The target is the FCP1 homology domain-containing protein from Methylophaga.

Target sequence: MEDLTLALDLEGVLITNAYTQLPRPGLMSFLVECVSIFGQNNLCIFTRVEEQLFRQIAHKLRDDNKVPDWFPDIRYIDWVGEHKDLRFVDDDIDRVIIIDDYPPYIKQSQKHRLIPIKQYTDPYSHESPDDTDDELSFVLKKLLNYIQ

Starting binder sequence: MSEEERAIEEAKRTIYYFLARYFGRRRRRSRRSFRSVEDYAADHLRRFREDLDDEDEDLDPEDREILREAREFVRENEPLLRRDPRLSLVVR

Structure prediction before any mutation:
Amino acid sequence: MEDLTLALDLEGVLITNAYTQLPRPGLMSFLVECVSIFGQNNLCIFTRVEEQLFRQIAHKLRDDNKVPDWFPDIRYIDWVGEHKDLRFVDDDIDRVIIIDDYPPYIKQSQKHRLIPIKQYTDPYSHESPDDTDDELSFVLKKLLNYIQ
Amino acid sequence: MSEEERAIEEAKRTIYYFLARYFGRRRRRSRRSFRSVEDYAADHLRRFREDLDDEDEDLDPEDREILREAREFVRENEPLLRRDPRLSLVVR
Repeated sequence: MEDLTLALDLEGVLITNAYTQLPRPGLMSFLVECVSIFGQNNLCIFTRVEEQLFRQIAHKLRDDNKVPDWFPDIRYIDWVGEHKDLRFVDDDIDRVIIIDDYPPYIKQSQKHRLIPIKQYTDPYSHESPDDTDDELSFVLKKLLNYIQ
Repeated sequence: MSEEERAIEEAKRTIYYFLARYFGRRRRRSRRSFRSVEDYAADHLRRFREDLDDEDEDLDPEDREILREAREFVRENEPLLRRDPRLSLVVR
């Protein structure tokens, strides 16, 4: 448990995207619970958004009281290539769990470590709205079951 | 907020929705560094414009559908999009 790392995508998971930056419902409580489960030092951001831009977005979210004070300082995964290879997070990929809305990012050999989540889009979209978005709560349940 | 300002904001949300769907599905991470979120958005608008003009024949069906929907939206809203300096980047 304490040696597991939780890798979090940014766009479509925690916020809408880097353009609109709308926080997903339940974001604050989700992050608080993740610290309770994994420990703050075992959380990281694994996103295509560059670190400098991520830090700017994270500071704005904190200033708006949408994330915990520690969030702008979270470990950021520096990576390259066409896949989010979990070895960028830990040499032992069985110590990594990743939450991502785009399963094709994950190498087939590592898909057993992925917890997929429905993409969070602009809540003002013209398409039929989802019910109240509660995907972060659903994923949290999966995380708790996974580590039991 | 004026009627025009509201319409521009709605169009902006719609365009950014297309960008999020389209680029959120791309596999390769960009190596380009950006000074700000504004520069990042402008770069993506220009890249999106390029793909609207010249669609890769190997796009999967979902990406192709995103481009089709976006082309229709841009065509229908061209005068409005041209009024905003940022949104004009997706208009020829």

Every structure and effect described here comes from a computer's prediction of the interface, not from measurement.

Q: What does V to L at position 37, in the binder's second helix, do?

A: It is expected to help, and is carried forward. V37 only grazes the target's A18, Q21, L53, Q56 and I57. Leucine, one carbon longer, settles against target L53 and I57, probably filling this hydrophobic patch better.

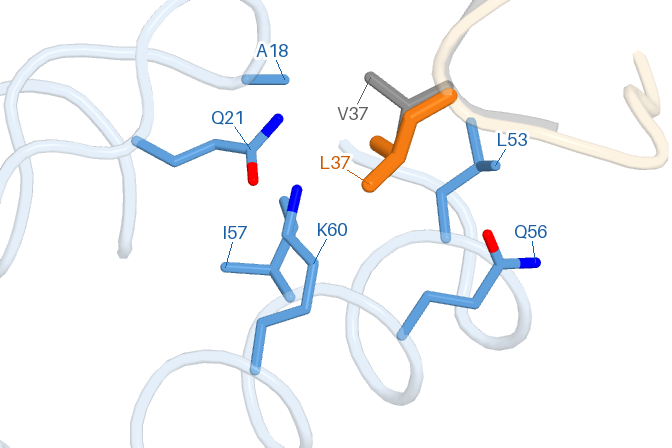
V to L at position 37, with the old side chain gray, the new one orange and target residues, including L53 and I57, blue. These views use one predicted model apiece and draw its polar contacts as dashes; the discussion ignores those that don't recur across predictions.

Q: How does R to Y at position 29, in the binder's loop, fare?

A: Predicted affinity is far lower. R29 lies against the target's R48 and W79 and hydrogen-bonds to their backbones, as well as to target Y76 and G81. Tyrosine may be unable to sustain that network, though the design yields no reliable complex to inspect.

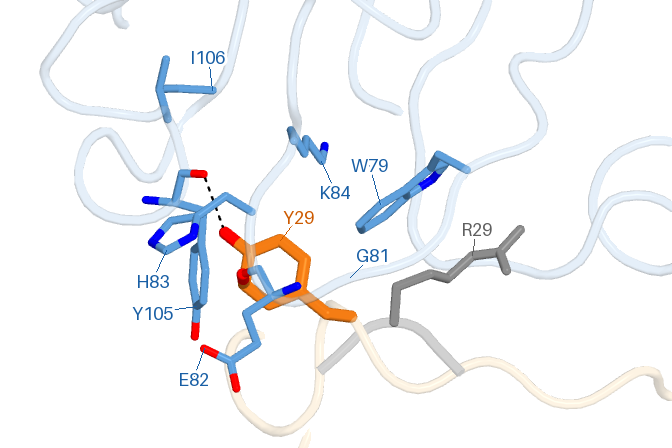
R to Y at position 29, with target residues including W79, G81 and Y105.

Q: What about R to Y at position 31, in the same loop?

A: This is expected to hurt badly, and the binder's placement becomes uncertain. R31 forms a salt bridge with target D78 and rests on target V80. Tyrosine cannot supply that charge, and its ring may fit poorly.

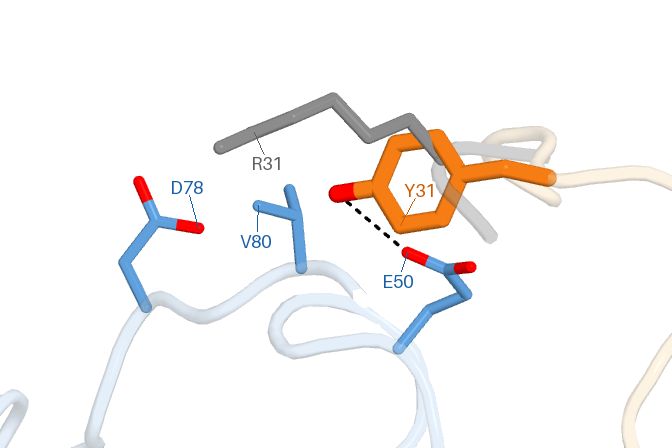
R to Y at position 31, near target E50, D78 and V80.

Q: What follows from L to K at binder position 37?

A: Predicted affinity falls sharply, and no dependable binding position emerges. Lysine probably pays a penalty for bringing a charge to where leucine meets the target's nonpolar L53 and I57.

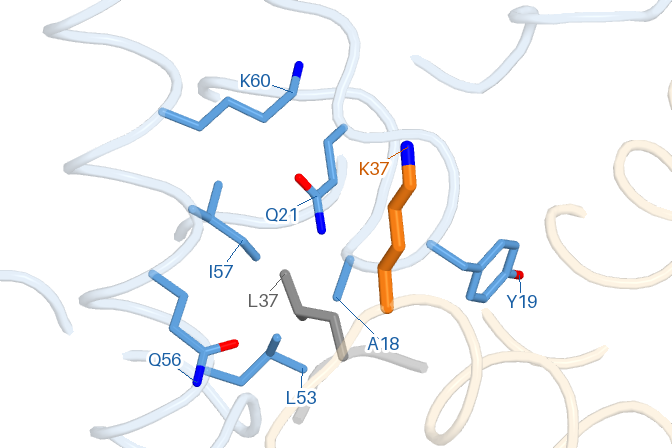
L to K at position 37, among target residues including L53, I57 and K60.

Q: Suppose the binder takes R to E at position 31 and A to T at position 41?

A: Predicted affinity is about the same, and neither is kept. E31 gives up the contacts with target D78 and V80, while T41, in the second helix, presses on target Y19, which alanine only brushes. The effects could cancel, or the salt bridge may matter little, in which case lost charge would not explain the tyrosine result.

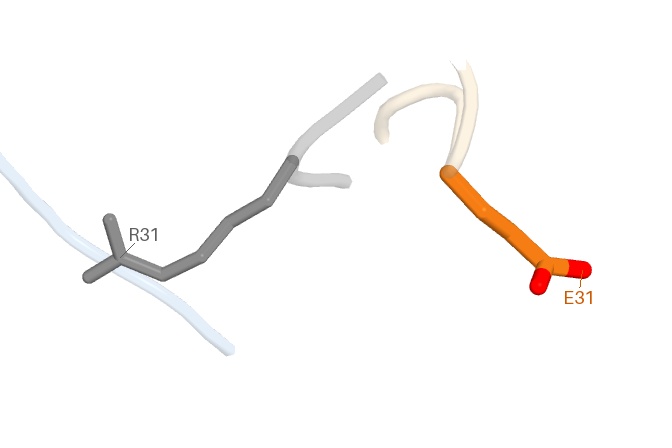
R to E at position 31, with the old binder overlaid on the new pose and no target residue near enough to draw.

Q: Does R to K at position 32, in the binder's loop, matter?

A: It is expected to make little difference, so R32 stays. Both positive side chains just skim target E50. Binder R28 loses its salt bridge to target E82, apparently at little cost.

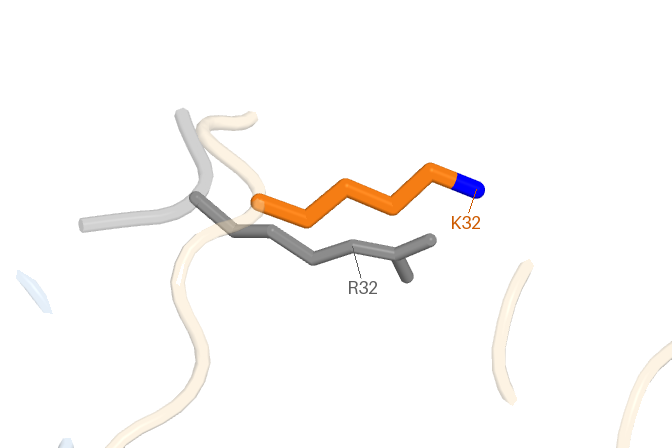
R to K at position 32, with no target residue close enough to show.

Q: What happens with R to P at position 25, early in that loop?

A: Predicted affinity is higher, making this the best design so far. Arginine hardly reaches target Y102, whereas proline nestles against both Y102 and Y105. The binder shifts: its G24 and R27 backbones hydrogen-bond to target R48, and its R29 trades a hydrogen bond with target Y76 for a salt bridge with target E11. Proline's ring suits aromatic neighbours, and its rigidity may shape the loop favorably.

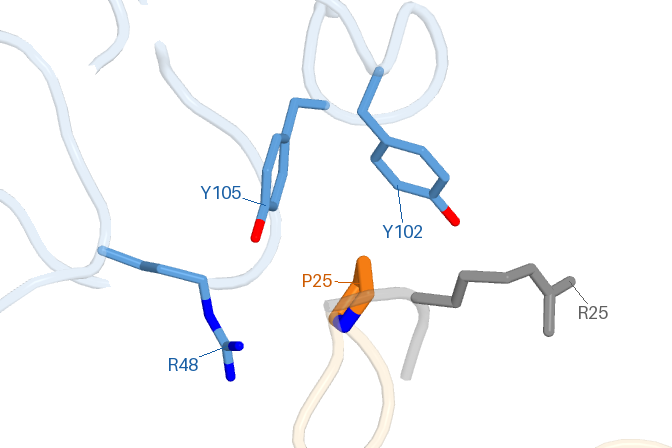
R to P at position 25, with target R48, Y102 and Y105.

Q: How does the binder respond to A to Q at position 20 with Y to F at position 40?

A: The pair is expected to hurt greatly, leaving no trustworthy pose. Binder A20 fits against target N17 and Y19, and binder Y40 against target Y19 and L53. Glutamine may crowd its site, or the lost hydroxyl may matter; this design cannot separate them.

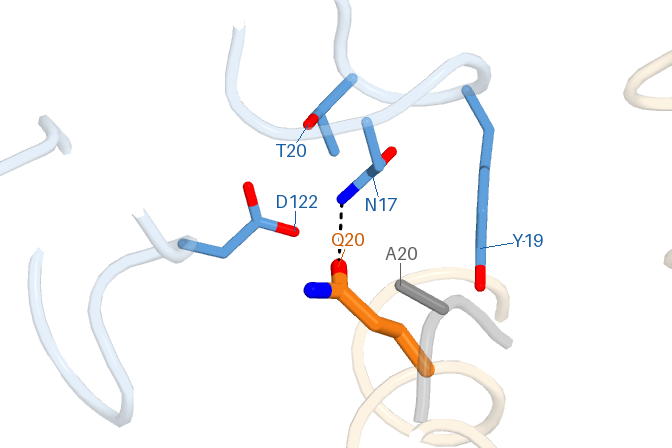
A to Q at position 20, beside target N17, Y19, T20 and D122.

Q: And T to V at position 14, in the binder's first helix?

A: Predicted affinity is lower. Threonine has no lasting target contact, and the more hydrophobic valine gains one with target Y124. However, the backbone bonds from binder G24 and R27 to target R48 disappear, which may outweigh the gain.

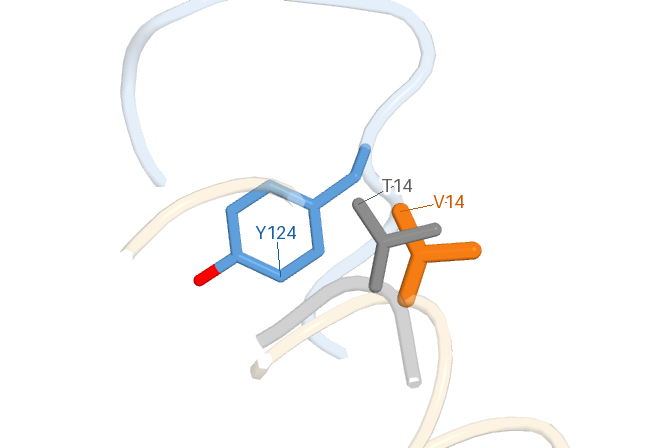
T to V at position 14, beside target Y124.

Q: What comes of R to G at position 26, in the binder's loop?

A: It is expected to hurt. R26 makes no consistent contact, and glycine only brushes target R48. Yet the same two backbone bonds are lost, and binder P25 leaves target Y102, suggesting that flexible glycine loosens the loop.

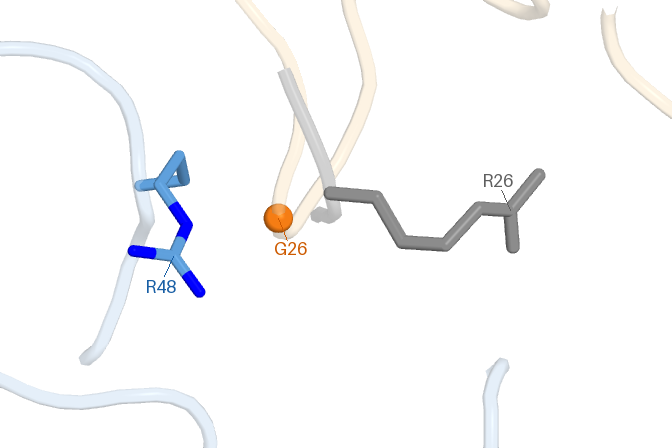
R to G at position 26, near target R48, with the old binder overlaid on the new pose.

Q: What if the loop takes S to R at position 33 and R to E at position 35?

A: Predicted affinity hardly moves, and neither mutation is retained. Before and after, these positions only graze target Q52 and Q56 respectively, which may explain their tolerance.

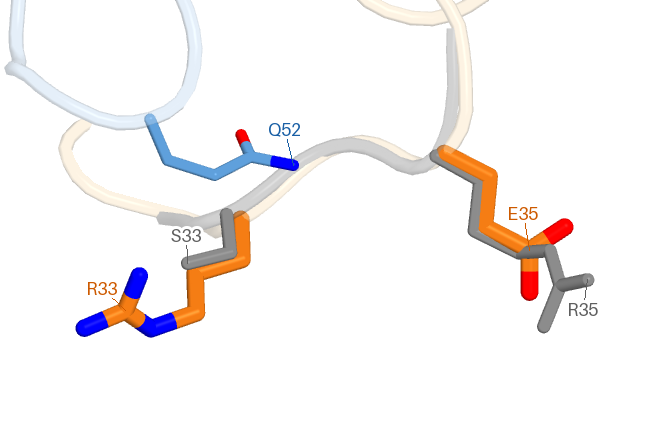
S to R at position 33 and R to E at position 35, with target Q52.

Q: How about D to Y at position 43, in the binder's second helix?

A: This lowers predicted affinity. Neither residue holds a target contact, so the effect seems indirect. The binder shifts, and although its R29 regains bonds to target Y76 and W79, it loses the salt bridge to target E11. Binder F34 also loses a backbone bond to target Q56.

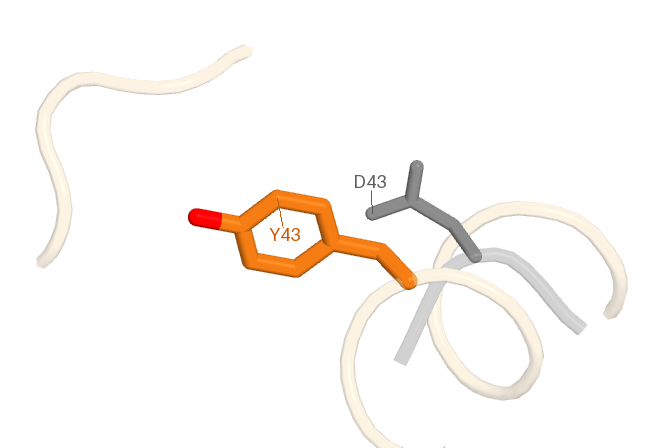
D to Y at position 43, with no target residue within drawing range.

Q: What does R to E at both binder positions 29 and 35 do?

A: Together they are expected to hurt. E29 loses arginine's salt bridge to target E11 and scarcely meets target R48, while E35 gains backbone bonds to target Q52 and Q56. As the binder shifts, its G24 and P25 lose contacts too. Since E35 is tolerated in the earlier pair, position 29 is the likelier cause.

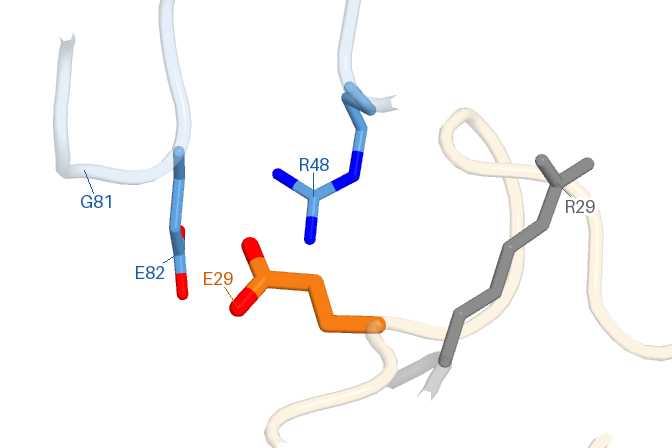
R to E at position 29, with target R48, G81 and E82 and the old binder overlaid on the new pose.

Q: What is the effect of L to V at position 37, restoring the binder's starting residue?

A: Predicted affinity is far lower. In the best design so far, leucine contacts target Q21, L53, Q56 and I57, while valine keeps only Q21. This supports the idea that leucine's reach matters.

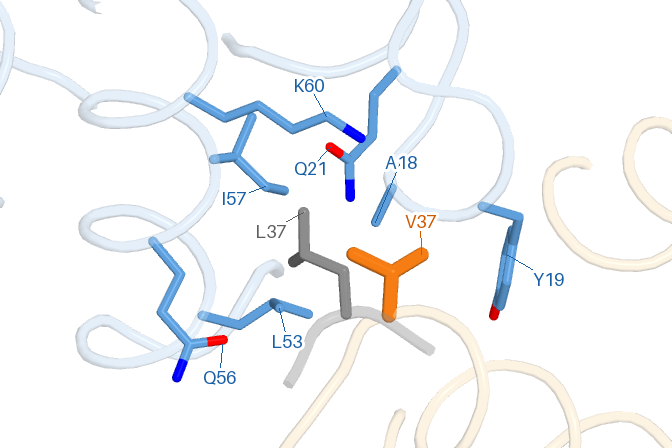
L to V at position 37, with target residues including Q21, L53, Q56 and I57.

Q: How do K to R at position 12 and E to R at position 72, in the binder's first and third helices, fare?

A: They are expected to help, and both are carried forward. Unlike lysine, R12 lightly touches target Y19 and T20, while position 72 has no stable target contact either way. Binder R13 gains packing with target T20, and binder L37 with target K60. Neither mutation can be credited alone.

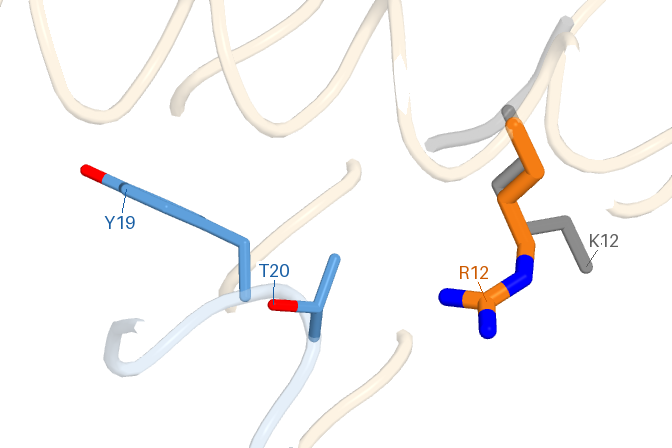
K to R at position 12, near target Y19 and T20.

Q: What about Y to W at position 16, in the binder's first helix?

A: Predicted affinity drops steeply, and the binder cannot be placed reliably. Y16 lies against target Y19 and T20, where tryptophan's double ring may be too large.

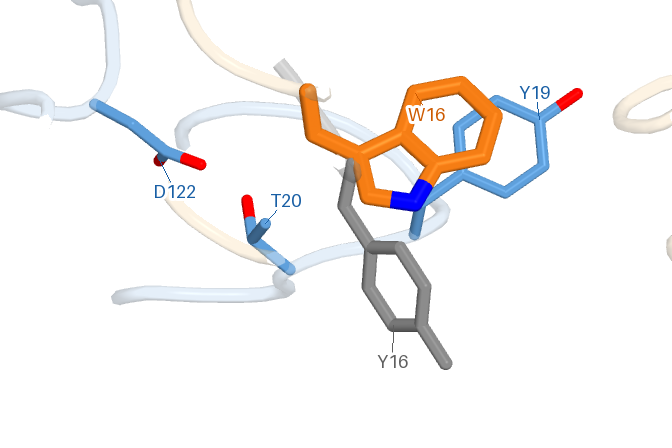
Y to W at position 16, with target Y19, T20 and D122.

Q: Suppose A to W at position 20 accompanies L to F at position 37?

A: This is expected to hurt severely, with no convincing complex. Binder A20 sits against target N17 and Y19, and binder L37 against the patch around target L53 and I57. Aromatic bulk could overfill either site.

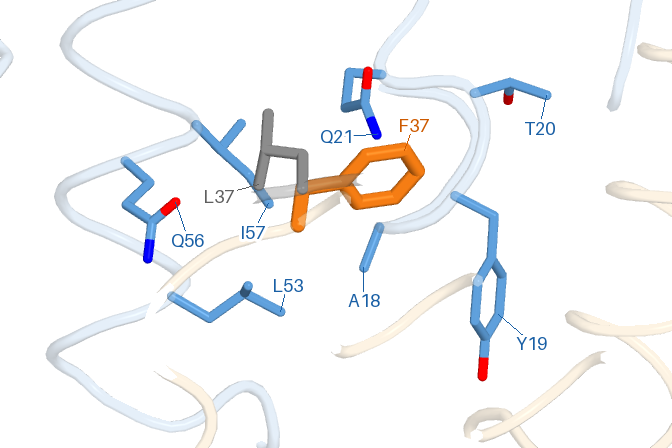
L to F at position 37, overlaid on the earlier design's pose, with target residues including Q21, L53 and I57.

Q: What happens with L to M at position 37 and Y to S at position 40?

A: Predicted affinity is much lower, and the pose is uncertain. Methionine is more flexible than the binder's leucine, and serine lacks the ring that meets target Y19 and L53. Either could be responsible.

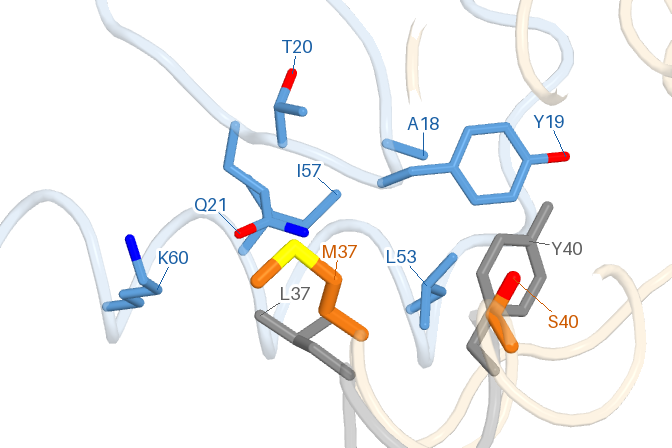
L to M at position 37 and Y to S at position 40, overlaid on the earlier design's pose, with target residues including Y19, L53 and I57.

The best design overall combines K to R at position 12, R to P at position 25, V to L at position 37 and E to R at position 72. Its predicted affinity is far higher than the starting binder's, and its interface is modelled with confidence.

Final sequence: MSEEERAIEEARRTIYYFLARYFGPRRRRSRRSFRSLEDYAADHLRRFREDLDDEDEDLDPEDREILREARRFVRENEPLLRRDPRLSLVVR

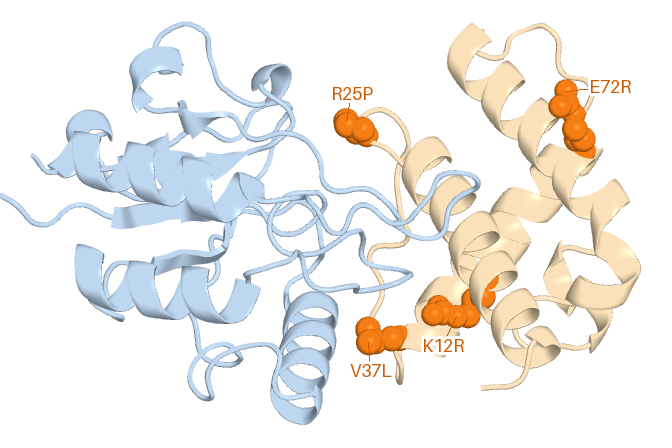
The final complex, with the target pale blue, the binder pale orange and side chains that differ from the start as orange spheres.

For this target, the predictions favor leucine at binder position 37, against target L53 and I57, and proline at 25, against target Y102 and Y105. They favor a loop that offers backbone hydrogen bonds to target R48, with arginine at 29 pairing with target E11. Around target Y19, they support keeping the binder's tyrosines at 16 and 40 and small alanine at 20, though positions 20 and 40 are changed only alongside other mutations. Arginines at 12 and 72 are favored as a pair.

The predictions disfavor a shorter or charged side chain at binder position 37, extra bulk at 16 and possibly 20, and tyrosine at 29 or 31. They also argue against mutations that disturb the loop's contacts, even at positions such as 14, 26 and 43, whose original residues have no steady hold on the target.